# Mutating a minibinder against translation initiation factor IF-3, step by step

The target is translation initiation factor IF-3 from Chitinophagaceae, possibly just one domain of it.

Target sequence: MTAPQNPGGGFSRPPGNNPRPPFSGPRRDGFRGKLPPRKEPEHRINNLIRSPQVRLVGDNVEVGIYSIQEAIRLSQEQGLDLVEISPNVDPPVCKIIDYNKFLYDKKKKEKEKKRKNF

Starting binder, the first template: GPSPEERLERIGENLYQSIKAEYLARFKTPEAKARFEELVAEFRRRFEEAKARYARGEDVEEFLPGAHDLEDMMYAFLEKLAEIYREVYAEEAQ

Computed backbone of the complex, before any changes:
Amino acid sequence: MTAPQNPGGGFSRPPGNNPRPPFSGPRRDGFRGKLPPRKEPEHRINNLIRSPQVRLVGDNVEVGIYSIQEAIRLSQEQGLDLVEISPNVDPPVCKIIDYNKFLYDKKKKEKEKKRKNF
Amino acid sequence: GPSPEERLERIGENLYQSIKAEYLARFKTPEAKARFEELVAEFRRRFEEAKARYARGEDVEEFLPGAHDLEDMMYAFLEKLAEIYREVYAEEAQ
Repeated sequence: MTAPQNPGGGFSRPPGNNPRPPFSGPRRDGFRGKLPPRKEPEHRINNLIRSPQVRLVGDNVEVGIYSIQEAIRLSQEQGLDLVEISPNVDPPVCKIIDYNKFLYDKKKKEKEKKRKNF
Repeated sequence: GPSPEERLERIGENLYQSIKAEYLARFKTPEAKARFEELVAEFRRRFEEAKARYARGEDVEEFLPGAHDLEDMMYAFLEKLAEIYREVYAEEAQ
């Protein structure tokens, strides 16, 4: 029930130009449908992390609880990303790692799992 | 020195014990603490079974969806710990 404001003869126009609500922010009625799941797990990184505190783990930090500002500063000092690994733990468990490499490693593990199960 | 798997298990155990203790300290009643410990122990047995299956080369997706290796399994376990905490916390607040 989230059909766009493209009333042309019952066919939807391509996304990108929805004339009815082009100038509004979030929909007034709120979200009524379910967003499709992403193909890969979504990880919040750096300034996208919403918790004011995080639990840092890994070989390149002293394990413990840090403010978000301190954790970001530590990631920047190392030239790496602050990546939220366990978002529902309080405070969230995070690592200071190369996010691109992390995604590559996850993709590789997924491919290895598919080969094994074939 | 210890193997990478041994270091990972030690790190995971330390995280588990620390987070569990933090959650236990938040409950107001001994009944809620006991309920939390009970549910966590029940899931801990399943987690240990999943680790044994993994060590035998078996698929663990059924028990820990999205877990492809031991580290993934550890984080999935911590997520479940948080879920159990929230369930018991909600029950205590009633």

Every structure and every effect described here is a computer prediction, judged at the modelled interface, and none of it has been measured.

## Step 1: Y75Q/R86L

Both mutations are in the binder's helix 3. Y75 rests against the target's I85, and R86 hydrogen-bonds to the backbone of the target's N88. Q75 swaps an aromatic ring for a smaller polar group, while L86 swaps a charged side chain for a greasy one.

Predicted binding is strongly reduced, so the template stays as it was. The model no longer places the binder with confidence, which leaves no new contacts to read. A likely factor is that leucine has no polar group to replace arginine's hydrogen bond.

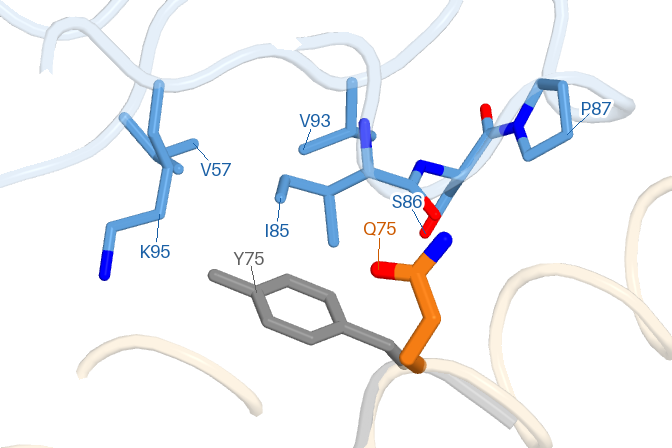
Y75Q, laid onto the template's pose, with the old side chain in gray, the new one in orange and target residues including I85, S86 and K95 in blue. These views use one predicted model apiece and draw its polar contacts as dashes; the text counts only contacts that most of the models share.

## Step 2: I19M/E22G

These two are in helix 1. I19 sits against the target's R55 and V89, and E22 forms a salt bridge with the same R55. The mutations put a longer, more flexible side chain at 19 and remove the side chain at 22 altogether.

The result is a large drop in predicted binding, and the template is kept. Again the binder has no trustworthy placement. Glycine cannot pair with R55, which probably contributes, though M19 may matter too.

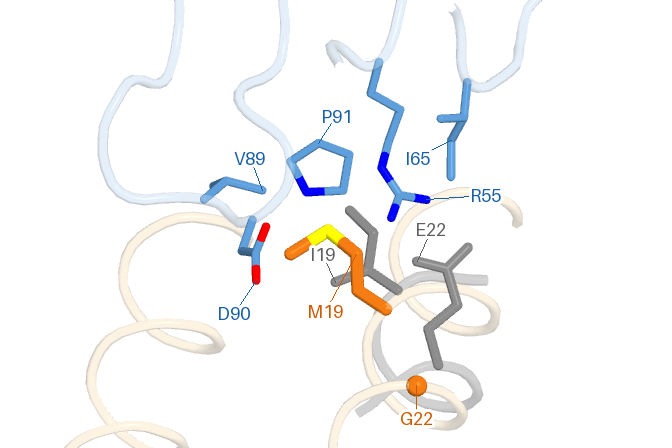
I19M and E22G, shown with the target's R55, I65, V89, D90 and P91.

## Step 3: I19W/G57Y

Position 19 changes again, this time to a bulky aromatic. Its isoleucine still lies on the target's R55 and V89. G57, in a binder loop, has no lasting contact with the target, and tyrosine gives it a large side chain.

Predicted binding is much reduced; neither mutation is carried forward. The predicted complex is too uncertain to show what W19 or Y57 would touch. Tryptophan is far larger than isoleucine, so crowding at 19 is one plausible cause.

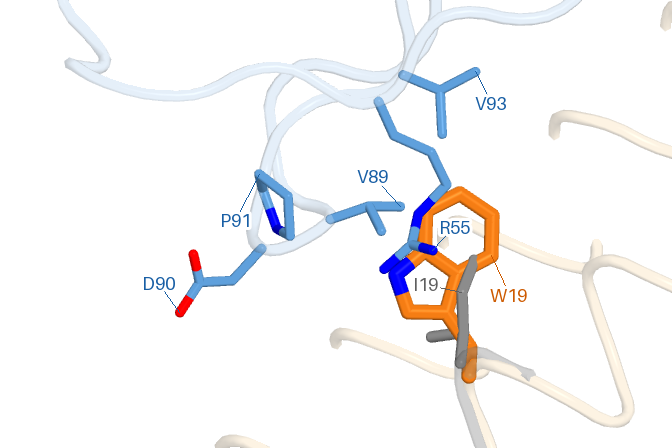
I19W, laid onto the template's pose, near the target's R55, V89, D90, P91 and V93.

## Step 4: D59M/D69I

Both are loop residues in the binder. D59 only grazes the target's K113 and N117. D69 is more engaged, lying along the target's K109 and forming a salt bridge with it. Each mutation replaces an acid with a hydrophobic residue.

Predicted binding is essentially unchanged, and the template remains the same. M59 now rests on N117, and I69 covers K106 and K109 without the salt bridge. Nearby, the binder's Y54 and H68 reach K113, and its D72 pairs with K106. These gains may offset the lost charge pair.

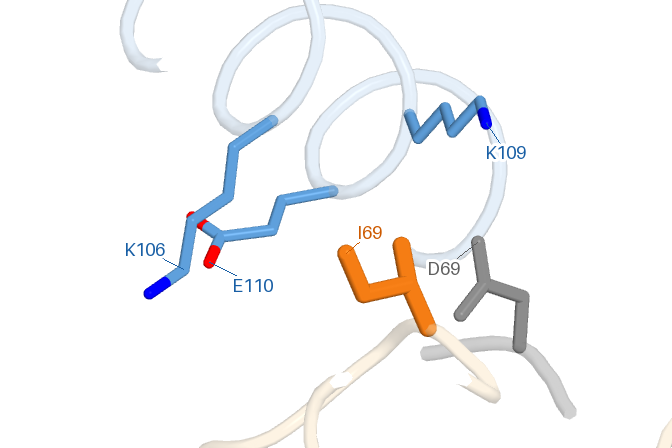
D69I, beside the target's K106, K109 and E110.

## Step 5: R26Y/E79D

R26, in helix 1, forms a salt bridge with the target's D90. E79, in helix 3, lies against the target's S86 and N88 and hydrogen-bonds to N88, both to its side chain and to its backbone. Tyrosine removes the positive charge at 26; aspartate keeps the acid at 79 on a shorter side chain.

Predicted binding falls sharply, so R26 and E79 both stay. No reliable pose emerges. Losing the positive charge opposite D90 is a reasonable suspect, but the pair cannot be separated here.

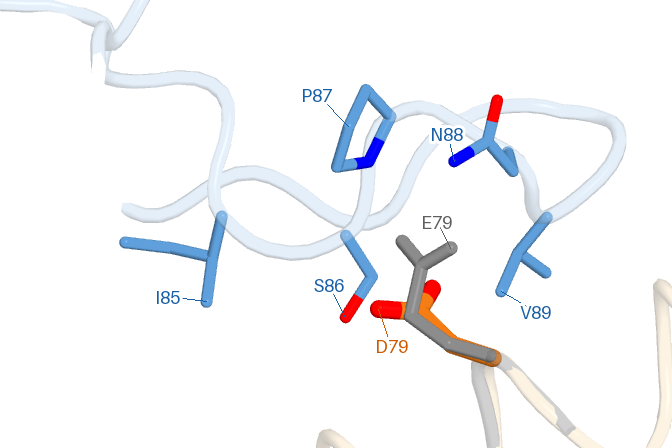
E79D, laid onto the template's pose, near the target's I85, S86, P87, N88 and V89.

## Step 6: E22D/E71P

E22, in helix 1, pairs with the target's R55. E71, in helix 3, makes a similar salt bridge with the target's K95. One mutation shortens the acid, and the other replaces it with proline.

Predicted binding is reduced, clearly but not drastically, and the template is retained. D22 keeps its salt bridge with R55, whereas P71 has no lasting contact with the target, and the whole pose shifts. Proline carries no charge to offer K95, which probably accounts for part of the loss.

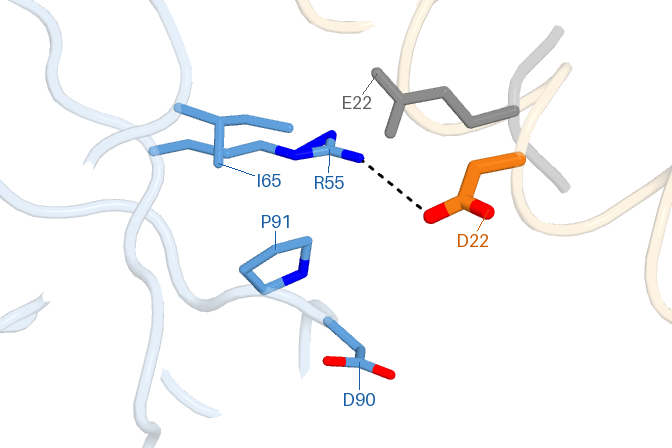
E22D, with the target's R55, I65, D90 and P91.

## Step 7: E22R/Y75M

Here position 22 in helix 1 goes from acid to base, facing the target's R55, which E22 holds by a salt bridge. In helix 3, Y75, the aromatic neighbor of the target's I85, becomes a flexible methionine.

Predicted binding is greatly reduced, and the template does not change. The model gives no dependable contacts for either new residue. Two arginines, one on each chain, would tend to repel each other, which may be part of the problem.

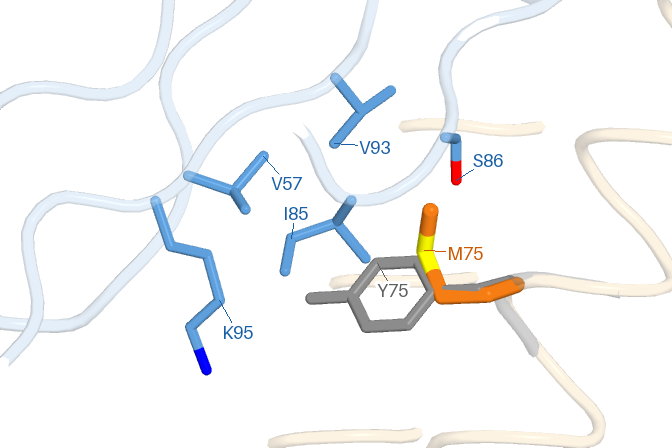
Y75M, laid onto the template's pose, near the target's V57, I85, S86, V93 and K95.

## Step 8: E22I/A67M

E22 again loses its acid, this time to a hydrophobic residue, where it had been paired with the target's R55. A67, a loop residue that just reaches the target's K113, becomes the much larger methionine.

The outcome is a large reduction in predicted binding, and both originals are kept. This time the contacts can be read. I22 only brushes R55 and I65, M67 has no steady contact, and the binder's I19 comes off R55. Two gains, S18 hydrogen-bonding to R55 and Y23 lying on D90, do not make up for this. Isoleucine cannot form a salt bridge with R55, a likely contributor.

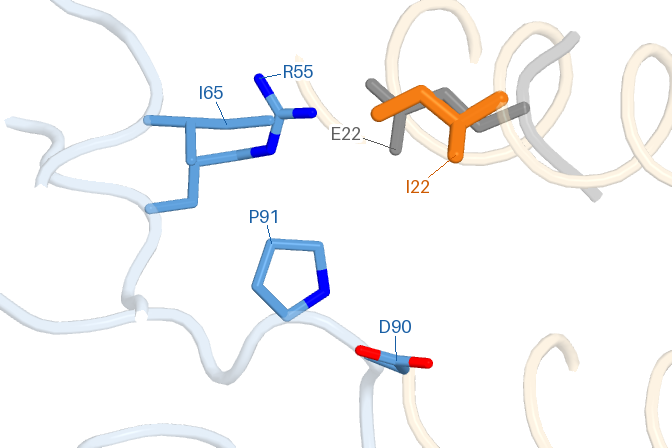
E22I, alongside the target's R55, I65, D90 and P91.

## Step 9: Y75L/E79D

Both residues are in helix 3. Y75 covers the target's I85, while E79 leans on S86 and N88 and hydrogen-bonds to N88. Leucine keeps position 75 hydrophobic without the ring, and aspartate shortens the acid at 79.

Predicted binding is again much reduced, leaving the template alone. L75 still covers I85, but D79 has only a glancing contact with N88. Aspartate's shorter reach probably explains that thinner contact, although the lost ring at 75 could also count.

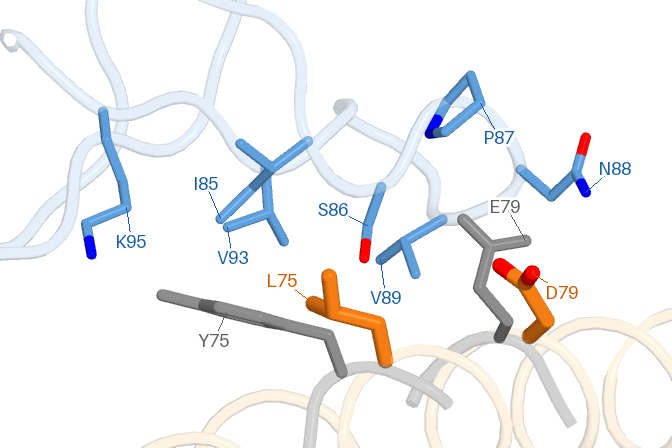
E79D and Y75L, with target residues including I85, S86, N88 and V89.

## Step 10: R26W/D69N

R26 in helix 1 is the salt-bridge partner of the target's D90, and D69 in the loop is that of the target's K109. Tryptophan replaces the first with a large aromatic, and asparagine makes the second neutral at almost the same size.

Predicted binding drops by a large margin; the template keeps R26 and D69. The binder's position is not predicted confidently. Both mutations remove a charge that has an opposite partner on the target, a plausible reason for the loss.

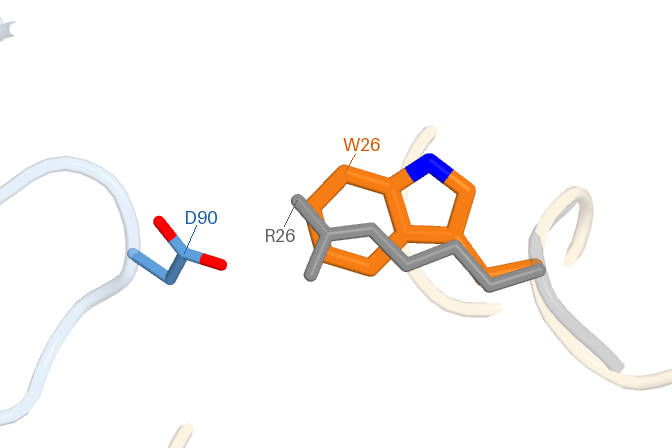
R26W, laid onto the template's pose, next to the target's D90.

## Step 11: H68Y/A82F

H68 is a loop residue lying on the target's K109 and E110. A82, in helix 3, makes a small contact with the target's V89. Both mutations introduce a larger aromatic side chain.

Predicted binding is improved, and H68Y/A82F becomes the new template. Y68 now spans K109, E110 and K113, while F82 covers N88, V89 and D90. Around them, the binder's Y23 also lies on D90, and E79 rests on V89 but gives up its hydrogen bonds to N88. I19 lets go of V89 and keeps R55. The added aromatic surface is the likely benefit, with no way to say which mutation supplies more of it.

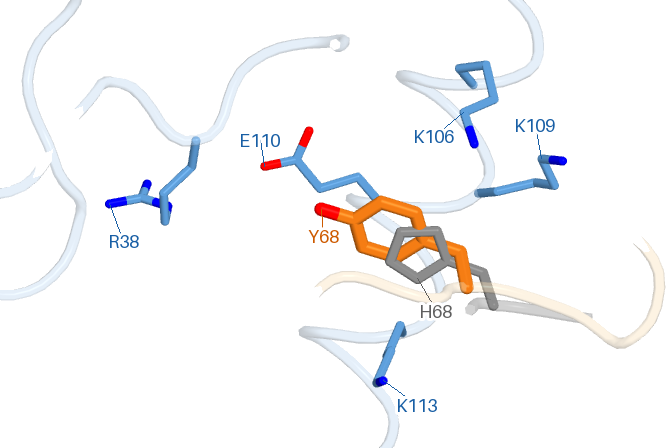
H68Y, with the target's R38, K106, K109, E110 and K113.

## Step 12: L15D/L78E

L15, in helix 1, sits on the target's R55 and V57. L78, in helix 3, lightly meets the target's V89. Both leucines become acids.

Predicted binding is strongly reduced, so the step 11 template stands. The complex is not modelled confidently enough to list contacts. Placing acids beside hydrophobic residues such as V57 and V89 is probably unfavorable.

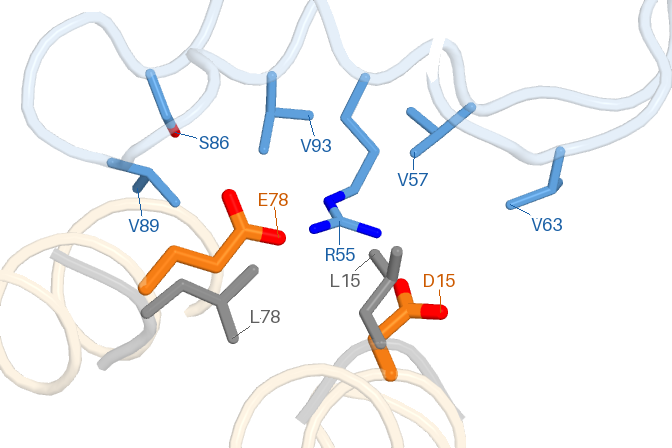
L15D and L78E, laid onto the template's pose, near target residues including R55, V57 and V89.

## Step 13: I19D/F82T

In the current template, I19 in helix 1 rests on the target's R55, and F82 in helix 3 covers N88, V89 and D90. Aspartate brings a negative charge to 19, and threonine is a much smaller, more polar residue at 82.

Predicted binding is much reduced, and neither mutation is kept. D19 does form a salt bridge with R55, but E22 loses its own. T82 merely skims the three residues that F82 covered. The pose shifts: L15 leaves V57 and Y23 leaves D90, while I11 reaches V63, L78 reaches V89 and E79 hydrogen-bonds to S86. Threonine's small size probably explains the weaker cover at 82.

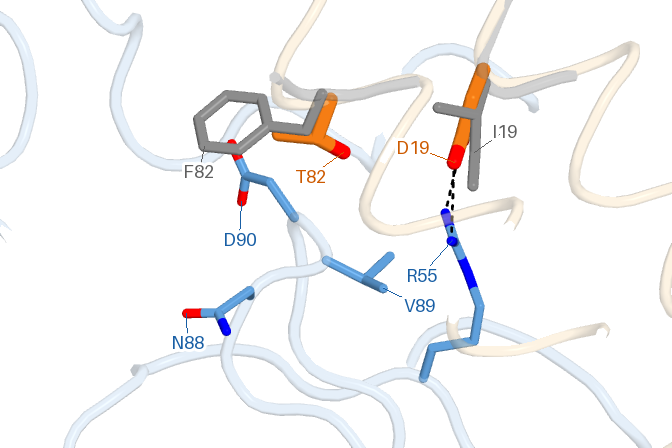
F82T and I19D, with the old binder laid onto the new pose, near the target's R55, N88, V89 and D90.

## Step 14: E71Q/D72K

These neighbors in helix 3 both face lysines. E71 pairs with the target's K95, and D72 with the target's K106. Glutamine neutralizes the first, and lysine reverses the charge of the second.

The drop in predicted binding is large, and both acids remain in the template. No firm placement is available for the new side chains. A lysine facing the target's own lysines should be repelled, which may contribute alongside the lost charge at 71.

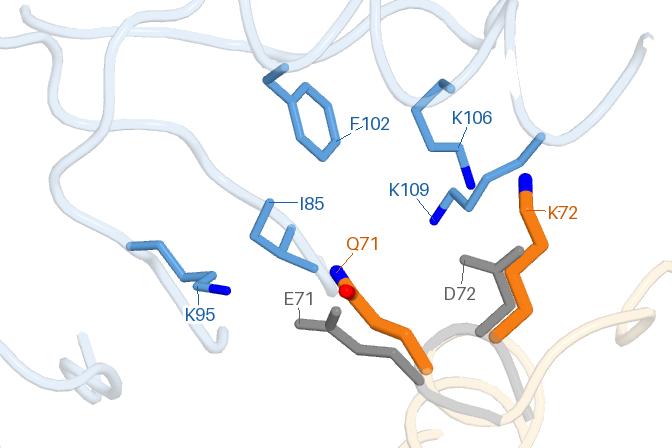
E71Q and D72K, laid onto the template's pose, near the target's I85, K95, F102, K106 and K109.

## Step 15: R26H/Y75E

R26 still holds the target's D90 through a salt bridge, and Y75 now lies on both I85 and S86. Histidine is smaller than arginine and less reliably charged, while glutamate replaces an aromatic ring with an acid.

Predicted binding is far lower, and the template is unchanged. Once more the pose is too uncertain to interpret. A charged group beside the hydrophobic I85 is a poor match and may be one cause.

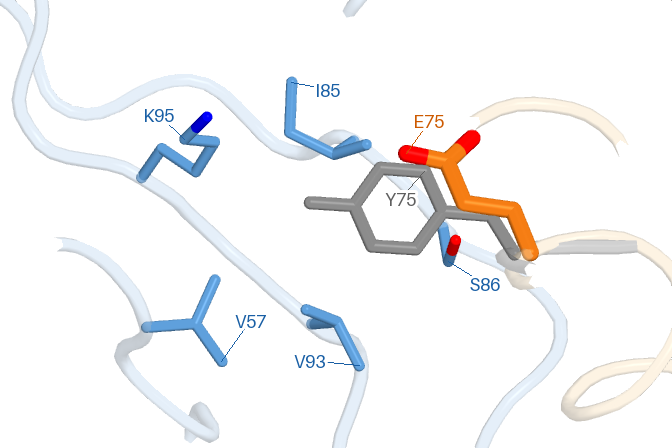
Y75E, laid onto the template's pose, near the target's V57, I85, S86, V93 and K95.

## Step 16: E71R/F82L

E71, the salt-bridge partner of the target's K95, becomes a positively charged arginine. F82, which covers the target's N88, V89 and D90, becomes leucine, still hydrophobic but without the ring.

Predicted binding is again heavily reduced, and E71 and F82 stay. The new contacts cannot be read with confidence. Arginine and K95 carry like charges, so repulsion is a fair guess, though the change at 82 may also count.

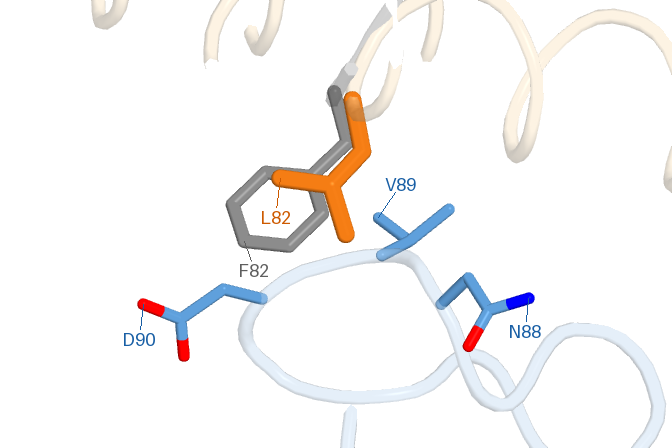
F82L, with the target's N88, V89 and D90.

## Step 17: L15V/E61D

L15, in helix 1, lies on the target's R55 and V57, and valine trims it slightly. E61 is a loop acid with no steady contact in the current template, although it paired with the target's K113 in the starting design. Aspartate is the shorter acid.

Predicted binding is improved, and L15V/E61D joins H68Y/A82F in the template. V15 has only light contact with R55, V57 and V63, while D61 forms a salt bridge with K113. That new charge pair is the more visible gain, but the two mutations are not tested apart.

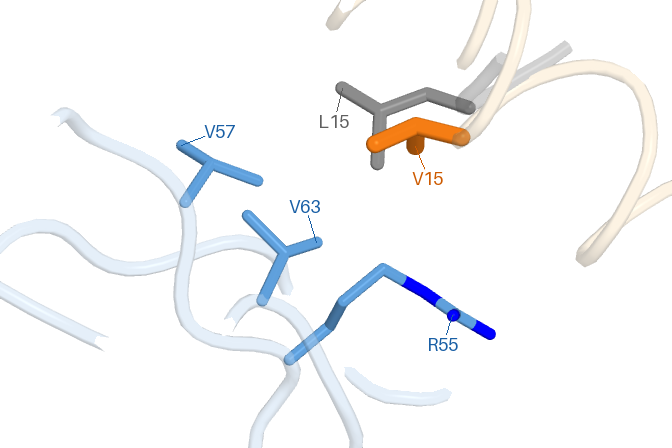
L15V, near the target's R55, V57 and V63.

## Step 18: I19H/A67V

I19 rests on the target's R55, and histidine makes the position polar and aromatic. A67, in the loop, hydrogen-bonds to the target's K113 through its own backbone, and valine adds a little bulk.

Predicted binding is strongly reduced, so the step 17 template is kept. The contacts do not explain why. H19 hydrogen-bonds to R55 and to the backbone of P91, and also lies against R55, V89 and P91. V67 keeps its backbone hydrogen bond, and I11, V15 and S18 all gain contacts. A richer set of contacts is evidently no guarantee of a better prediction.

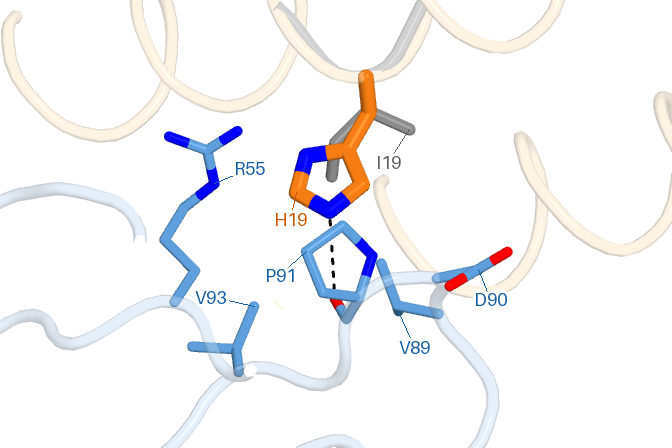
I19H, with the old binder laid onto the new pose, near the target's R55, V89, D90, P91 and V93.

## The best design and what this target wants

The best design overall is the step 17 template, which carries L15V, E61D, H68Y and A82F. Its interface is predicted with confidence, and its predicted binding is improved over the start.

Final sequence: GPSPEERLERIGENVYQSIKAEYLARFKTPEAKARFEELVAEFRRRFEEAKARYARGEDVDEFLPGAYDLEDMMYAFLEKLFEIYREVYAEEAQ

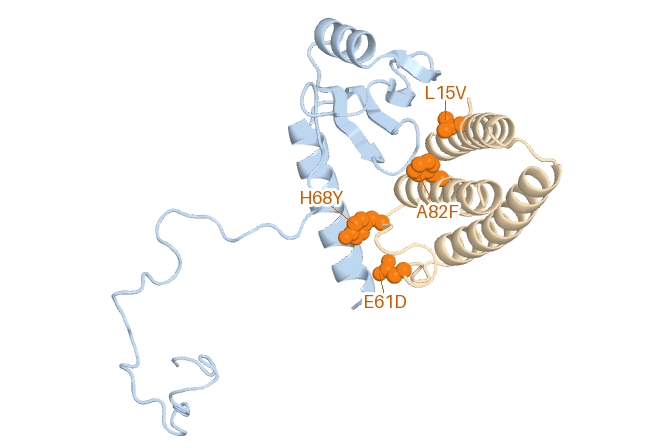
The whole final complex, with the target in pale blue, the binder in pale orange and the side chains that differ from the start as orange spheres.

Mutations always came in pairs, so these lessons describe what the predictions favor, not proven single effects.

The target's lysines favor acids on the binder. In the final model, D61 pairs with K113, D69 and D72 with K109, and E71 with K95. Every replacement of E71 (P, Q or R) came with reduced predicted binding. D69 looks more forgiving, since D69I/D59M left the prediction unchanged.

In helix 1, E22 suits the target's R55. Losing the acid (G, R or I) went with large drops, and even E22D, which kept the salt bridge, was in a reduced pair. R26 suits D90, and Y, W and H all fared badly there. I19 is best left alone, as M, W, D and H were each part of a large reduction, even when new polar contacts formed. Position 15 seems to accept a small hydrophobic residue, whereas an acid there was in a failing pair.

In helix 3, tyrosine is favored at 75, against I85; Q, M, L and E all appeared in much reduced pairs. E79 is preferred to aspartate, which did poorly in both of its pairs. Phenylalanine at 82 covers N88, V89 and D90, and neither T nor L held up in its place. In the loop, Y68 adds aromatic cover over E110 and K113.

What to avoid, then, is positive charge facing the lysines or R55, acids placed against the hydrophobic patches, and trimming the aromatics at 75 and 82.